# Reshaping a minibinder for a Fibrobacter PglD N-terminal domain-containing protein

The target is a PglD N-terminal domain-containing protein from Fibrobacter, possibly just one domain of it, and the binder is a 92-residue miniprotein.

Target sequence: MAKEIAEAMGVFERIAFLDDSFLACHPEQATRVEGSMADLPKFAVDYRYGFVAIGNPELRRKLTEQLLQNNMTPATLVHPTAYVSPSAKLEQGCCIEPNATVQTGATLGTATFVASGAVVRHNATVGDFSHIDCNAVVQTGAVVPAATKVACNSVFNKV

Starting binder sequence: GRLLMIVGGDYTPRQARRARRRARRLERRARRRARRRGRSRPELEIKEAEVEEIRDADGNVVGESFVMMIFASDLDPELLAEVLRFAADMAS

Computed backbone of the complex, before any changes:
Amino acid sequence: MAKEIAEAMGVFERIAFLDDSFLACHPEQATRVEGSMADLPKFAVDYRYGFVAIGNPELRRKLTEQLLQNNMTPATLVHPTAYVSPSAKLEQGCCIEPNATVQTGATLGTATFVASGAVVRHNATVGDFSHIDCNAVVQTGAVVPAATKVACNSVFNKV
Amino acid sequence: GRLLMIVGGDYTPRQARRARRRARRLERRARRRARRRGRSRPELEIKEAEVEEIRDADGNVVGESFVMMIFASDLDPELLAEVLRFAADMAS
């Protein structure tokens, strides 16, 4: 189990379970402006792969672009229980959560999140930095614009 | 190998406190492991960036917006799994 997880992380084709629980915390300290993304170049020498897990699409885009500017590859993370069709095309930086489905011919843009149980149906196109939230369905052939959130349990059917 | 994860968002004060506590706990665990293996470089560093307060219409602070840069190198699989779980929790 652990060895398989480490090997999957090396190629970022499959990863260990992402926890489906996102819970609140209480800080021991709040540090105002501790660092800057301008420091990325000094870390890029040692880090080939990066991943941006940020819900806000504008900030996710900004940080993903900074990774690319520093010659890092945004990794795509796919939960072992998710299904991604061999013919689906996923750009860099995607996250496919537990029990999500990406069907035949679908295209996911850069840094697109497909949340738990969501379904991106055949030949659908999801624009860059979009978020298909839990149990949502993008209908066959639909086109989700860039930086769009498709709400939990909803159906998106626009071309 | 080596992986940089950038996670973040808007957090309530309770969420922010828990995230910081958990981050320090993970760093301490990694540091203890590195020392047992004779390593001088940290295998895990978690740094905050872009920290700002979130205010309601009346000017009251209701949370924080920030990111964490998670620098992971050569972690054992169990610790890496915990770090990935932490990152997923931060992304919600």

The site on the target includes a strand running from Y49 to A53, hydrophobic helix residues such as M37, F43, L59 and L67, and the loop residues Y47 and I54. It also carries charges, among them D46, K62 and E97.

Each trial makes one or more replacements in the best binder so far, called the parent sequence, and is judged against it. All structures and outcomes here are computed predictions rather than measurements, and real binding may differ.

## Trial 1: G1N, R2K and A72V

Together, G1N, R2K and A72V appear beneficial to predicted binding. The starting binder cannot be placed on the target with confidence, but this variant can. In the binder's opening loop, K2 rests against the target's D46 and Y47, and N1 grazes G10 and V11. V72, in the third strand, just reaches the target's Y47.

Lysine plausibly suits a spot with an acid and an aromatic ring, though any of the replacements could be responsible. All three are carried forward.

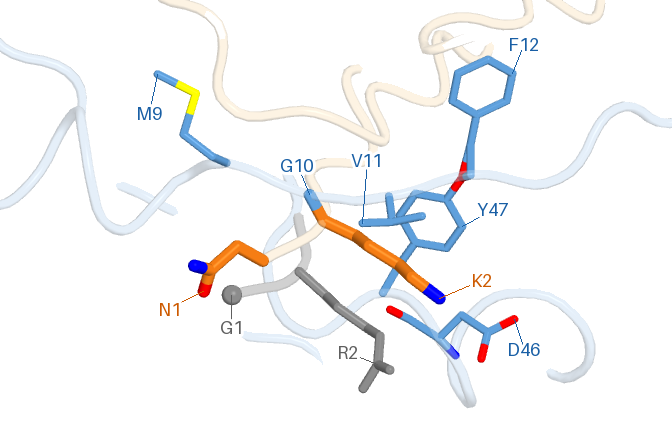
R2K and G1N near target residues G10, V11, D46 and Y47, with old side chains in gray, new ones in orange and the target's residues in blue. In every panel, a dashed line is a polar contact in that particular model; the text follows the consensus of the predictions, so the two can differ.

## Trial 2: N1P and L75V

Compared with the parent sequence, N1P and L75V produce roughly equivalent predicted binding. P1 settles against the target's F12, while loop position 75 makes no lasting contact as either residue. The pose shifts, bringing the binder's M69 onto F43 and taking its I6 off V52. These gains and losses may cancel, and the parent sequence stays.

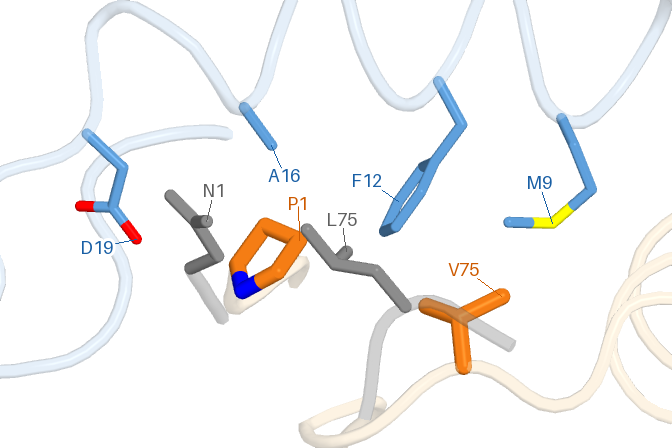
N1P and L75V with target residues M9, F12, A16 and D19, the old binder laid onto the new pose.

## Trial 3: I6V and S73Y

The predicted effect of I6V with S73Y on binding is unfavorable. In the parent sequence, I6 of the first strand forms backbone hydrogen bonds with the target's F51 and A53 and leans on V52, while loop residue S73 has no steady partner. The variant has no reliable pose.

Valine is one carbon smaller and may fill the space less well, but the bulky tyrosine could also be at fault. Neither is kept.

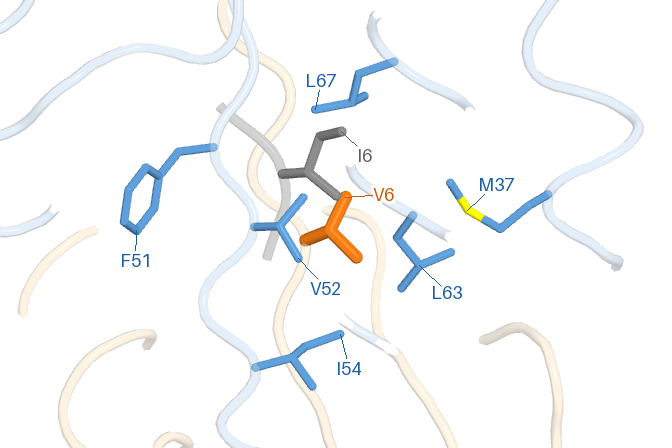
I6V among target residues M37, F51, V52, I54, L63 and L67.

## Trial 4: V7A and S65R

The expected consequence of V7A and S65R is strengthened binding. Position 7, in the first strand, only brushes the target's A53 and I54 before and after. In the third strand, S65 has no stable contact, whereas R65 reaches the target's L59, probably using the hydrocarbon stretch of its long side chain.

As the pose adjusts, binder residues M5, M69 and L84 gain packing against A53, F43 and L77 respectively, and I6 leaves V52. The benefit may come from this broader reseating. Both replacements join the parent sequence.

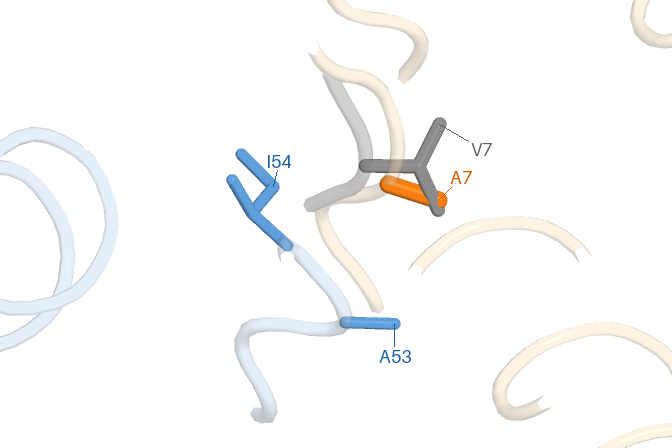
V7A beside target residues A53 and I54.

## Trial 5: F71W and A88R

With F71W and A88R, affinity is predicted to decrease. F71, in the third strand, lies against both F43 and Y47 of the target, but the larger tryptophan keeps only Y47. In the second helix, R88 turns simple packing against the target's E97 into a salt bridge.

That bridge does not rescue the pair. The binder shifts, and its L4, R65 and M69 lose their packing on Y47, L59 and F43, which may outweigh the new charge pairing. Both replacements are dropped.

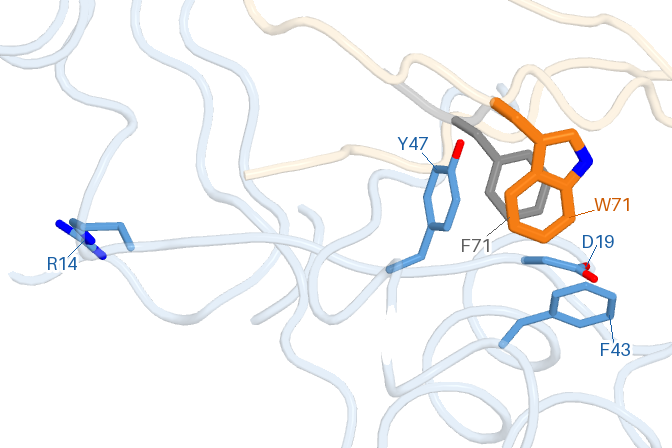
F71W with target residues R14, D19, F43 and Y47.

## Trial 6: M69E

M69E appears strongly detrimental to modelled binding. This third-strand methionine nestles against the target's M37 and F43, and glutamate retains only M37. The pose moves, and the binder's L4, M5 and A91 lose packing too, although I6 regains V52.

As a lone replacement, this one is informative. The likely problem is that a carboxylate is costly to strip of water, and a hydrophobic patch offers little in return. M69 stays.

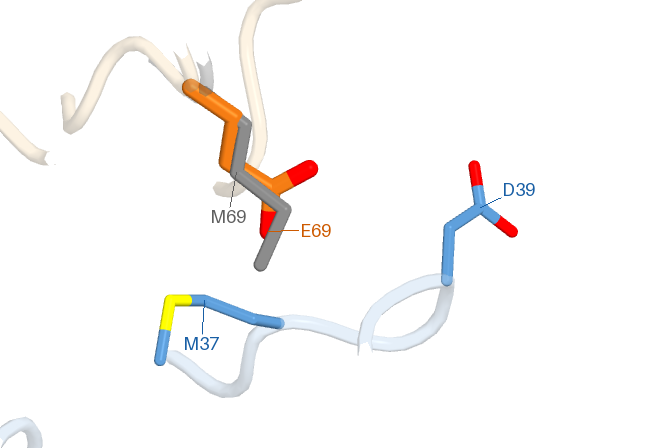
M69E near target residues M37 and D39, the old binder laid onto the new pose.

## Trial 7: M69T and M90L

Relative to the parent sequence, M69T and M90L produce far looser predicted binding. T69 gives up the target's M37 and F43 and merely skims L18. In the second helix, L90 loses methionine's faint contact with the target's A53. New contacts from the binder's A7 and A91 do not compensate.

Threonine is uncharged, so the two trials at position 69 suggest a need for hydrophobic reach, although M90L may share the blame here. Neither is retained.

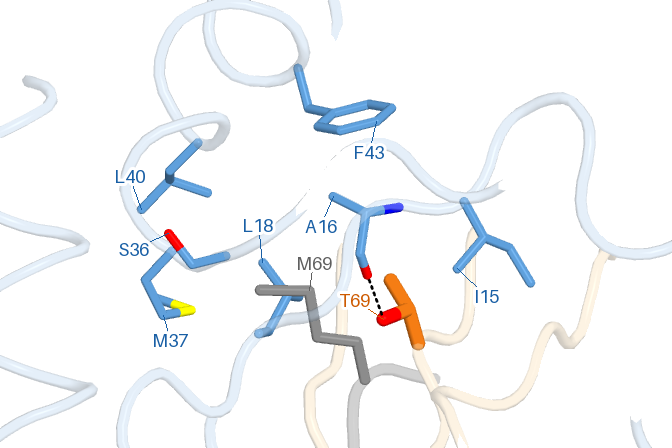
M69T with target residues L18, M37, L40 and F43.

## Trial 8: L80F and A91S

The computed effect of L80F and A91S on binding is highly unfavorable. Both lie in the second helix. F80 finds the target's M9 and F12, where leucine has no steady contact. A91 sits against the target's I54 and F113; serine keeps I54 and hydrogen bonds to the backbone of A53 and I54, but loses F113.

The accompanying shift also undoes the binder's M5 packing on A53 and R65 packing on L59. The new contacts may come at the expense of a better overall fit, and the pair is discarded.

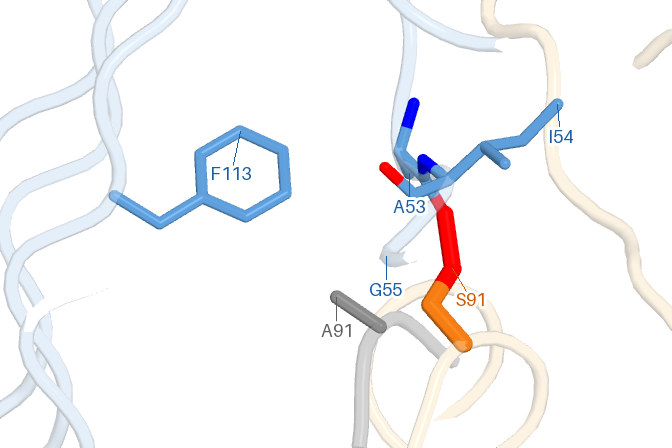
A91S beside target residues A53, I54, G55 and F113.

## Trial 9: L3F and I6R

The predicted consequence of L3F and I6R is greatly weakened binding. In the parent's first strand, L3 covers the target's Y49 and G50, while I6 tucks against M37 and L67 and pairs its backbone with F51 and A53. The variant cannot be confidently placed.

A long, charged arginine seems a poor match for those nonpolar neighbors, though the larger ring at position 3 may contribute. The parent sequence stands.

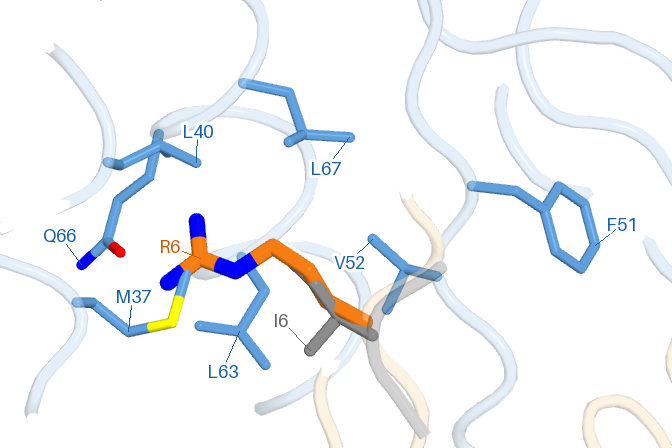
I6R among target residues M37, F51, L63 and L67, the variant laid onto the earlier design's pose.

## Trial 10: E45T

With E45T, affinity is expected to decrease. Neither residue at this second-strand position holds a steady contact with the target, yet the pose shifts and the binder's R65 comes off L59. The local contacts do not explain why. E45 is retained.

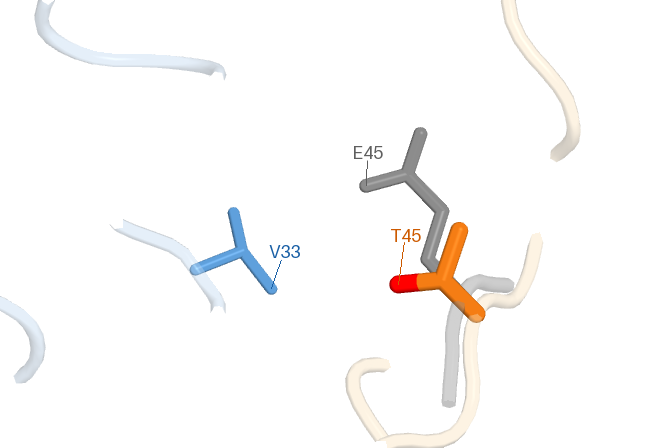
E45T and target residue V33, the old binder laid onto the new pose.

## Trial 11: N1D, A7V and K47L

N1D, A7V and K47L appear detrimental to predicted binding. Little changes locally: position 1 still rests on the target's Y49, position 7 still grazes A53 and I54, and second-strand L47 makes only glancing contact with F22 and F43.

Elsewhere, the binder's M5, R65 and A91 lose packing on A53, L59 and F113. Some gains of trial 4 thus vanish as valine returns, hinting that a small residue suits position 7, though neither trial isolates it. None of the three is kept.

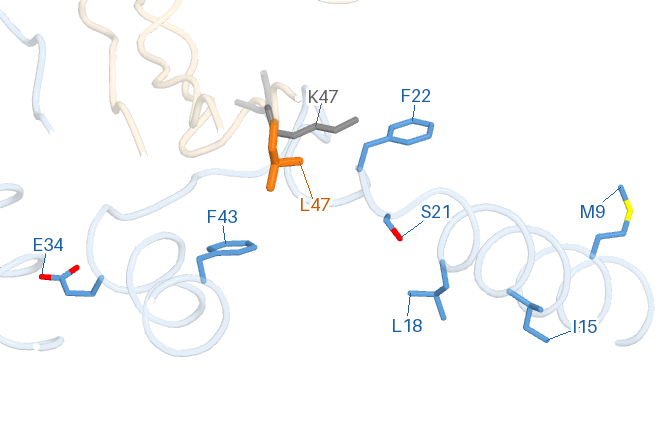
K47L with target residues F22, E34 and F43.

## Trial 12: L3K and A87P

Against the parent sequence, L3K and A87P produce much looser modelled binding. The binder adopts a different pose, in which K3 only brushes the target's Y47 and Y49, and P87 meets L18 in place of alanine's light touch on A53.

Lysine puts a charge where leucine provides hydrophobic packing, and proline, lacking a backbone NH, may distort the second helix. Either could explain the result, and both are set aside.

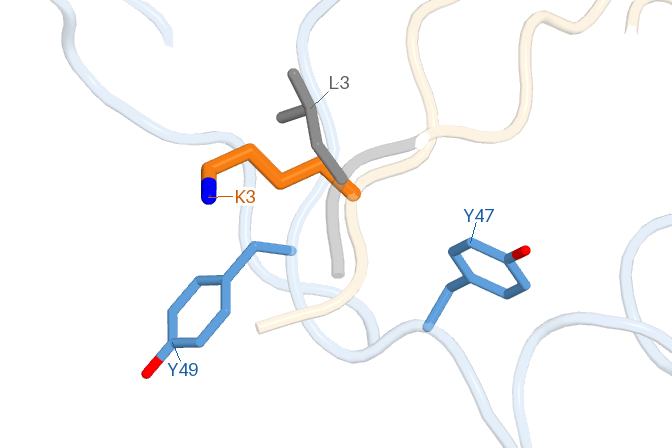
L3K near target residues Y47 and Y49, the old binder laid onto the new pose.

## Trial 13: I6N and S73Q

The predicted effect of I6N and S73Q on binding is very unfavorable, and no dependable pose emerges. The parent's S73 hardly reaches the target's Y47, whereas I6 is closely engaged, making position 6 the likelier cause. Asparagine is similar in size to isoleucine but would offer a polar amide to the target's M37 and L67. The parent sequence is unchanged.

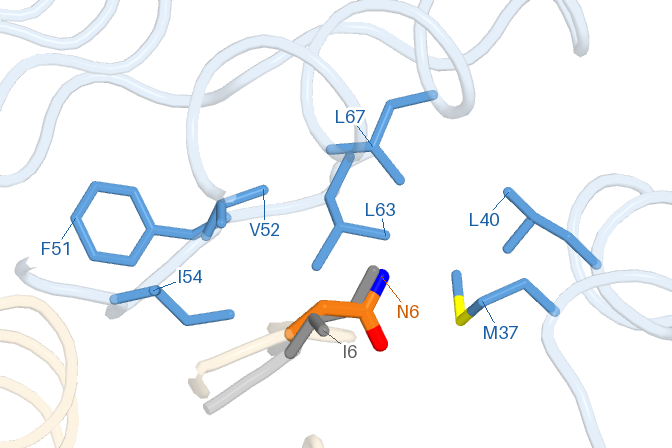
I6N among target residues M37, F51, V52 and L67, the variant laid onto the earlier design's pose.

## Trial 14: K2V and V67S

The computed consequence of K2V and V67S is sharply weakened binding. In the parent sequence, K2 lies along the target's Y47, and third-strand V67 lightly touches I54. The variant has no trustworthy placement.

Valine may be too short to stand in for lysine, and serine is both more polar and less inclined to form a strand than valine. The trial cannot separate these possibilities, and neither replacement survives.

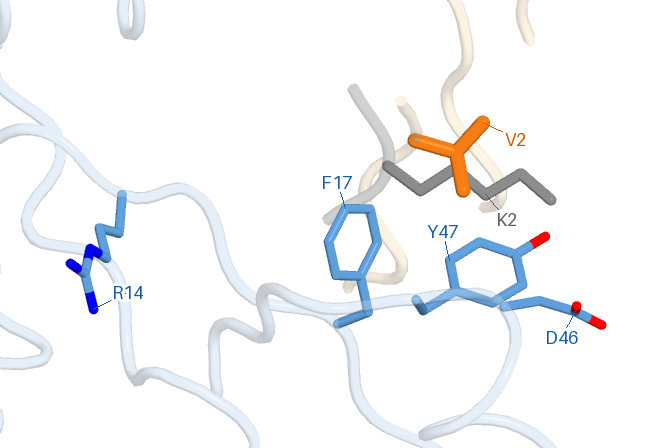
K2V with target residues R14, F17, D46 and Y47.

## Trial 15: M5I, I6T and K47R

With M5I, I6T and K47R, affinity is predicted to fall steeply. M5's packing on the target's F51 and A53 fades to a light touch with isoleucine. T6 keeps the backbone hydrogen bonds and the contact with M37 but loses L67, while R47 scarcely reaches the target's F43.

Because position 6 still pairs with the target, the result suggests that backbone bonds need well-fitted side chains around them. All three replacements are dropped.

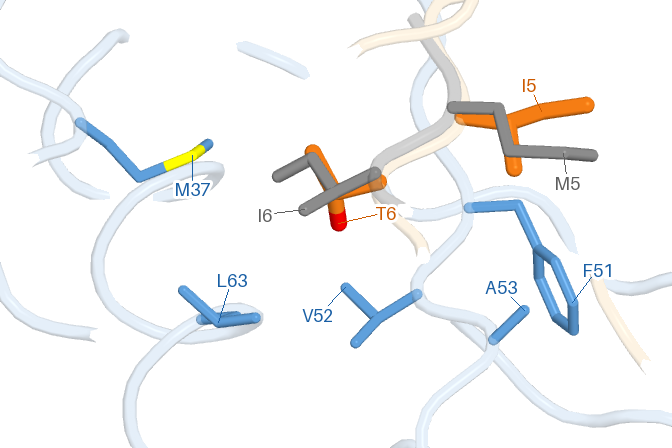
I6T and M5I with target residues M37, F51 and A53, the old binder laid onto the new pose.

## Trial 16: V67I

V67I appears beneficial to predicted binding. The pose shifts, and this third-strand position trades a light contact with the target's I54 for light contacts with M37 and L63. The gain belongs to this replacement alone, though such faint contacts explain it only partly. Isoleucine plausibly reaches further toward the hydrophobic helix residues while keeping the branched shape that strands favor. It enters the parent sequence.

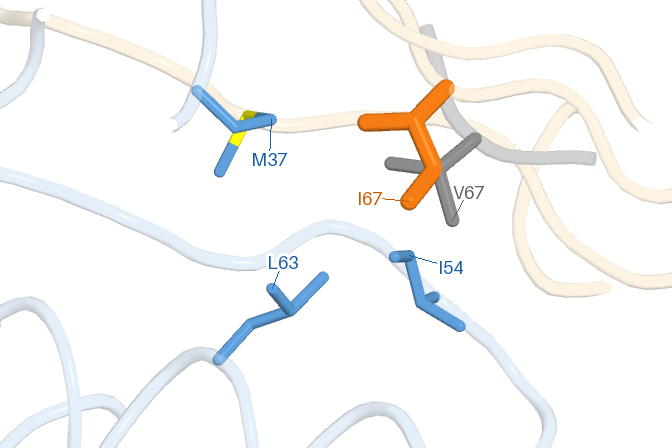
V67I with target residues M37, I54 and L63.

## Trial 17: I46W and E48V

Compared with the parent sequence, I46W and E48V produce tighter predicted binding. Both sit in the second strand. Position 46 swaps a marginal contact with the target's F12 for one with V11. E48 only grazes the target's I15, whereas V48 packs against V33.

That hydrophobic contact is a plausible source of the gain, but tryptophan's share is unknown. The design improves even though the shift brings the binder's R65 near the target's K62, another positive charge. Both replacements are kept.

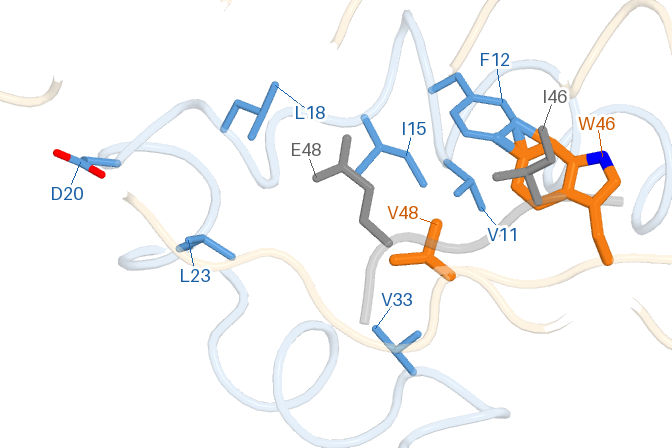
E48V and I46W with target residues V11, F12, I15 and V33, the old binder laid onto the new pose.

## The final design

The best design overall has this sequence: NKLLMIAGGDYTPRQARRARRRARRLERRARRRARRRGRSRPELEWKVAEVEEIRDADGNVVGERFIMMIFVSDLDPELLAEVLRFAADMAS

It carries G1N, R2K, V7A, I46W, E48V, S65R, V67I and A72V. Its predicted binding is far better than that of the starting binder, and its interface is modelled with confidence.

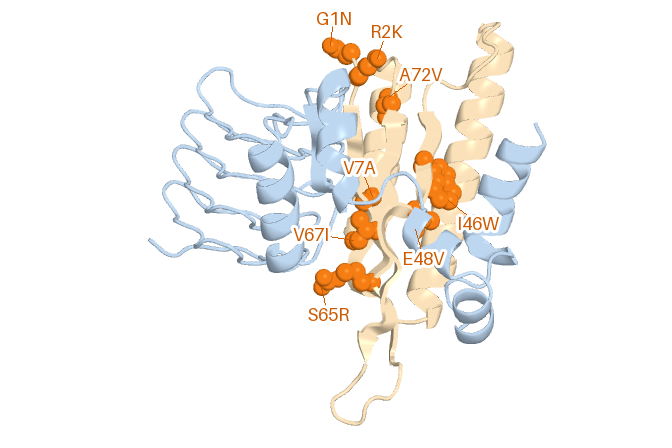
The whole final complex, with the target in pale blue, the binder in pale orange and side chains that differ from the start as orange spheres.

## What this target wants from a binder

The predictions favor a binder strand that pairs with the target's Y49 to A53 strand, here through the backbones of L4, I6 and G8. Hydrophobic side chains support the pairing: binder L3 on Y49, G50 and L77, L4 on Y47 and M72, M5 on F51 and A53, and I6 on M37 and L67.

In the binder's third strand, they favor a long nonpolar residue at 69 for the target's M37 and F43, phenylalanine at 71 for F43 and Y47, and isoleucine over valine at 67. Around this center, the binder's long K2 and R65 reach Y47 and L59, and its V48 meets V33. Its second helix sets L84 on L77 and H79, A88 on E97, and the small A91 on I54 and F113.

The predictions argue most directly against glutamate at binder position 69. Every variant with a smaller, polar or charged residue at 6 also fares worse, as do those replacing L3, although each has other replacements alongside. Finally, they disfavor trading established hydrophobic packing for a new salt bridge or hydrogen bond.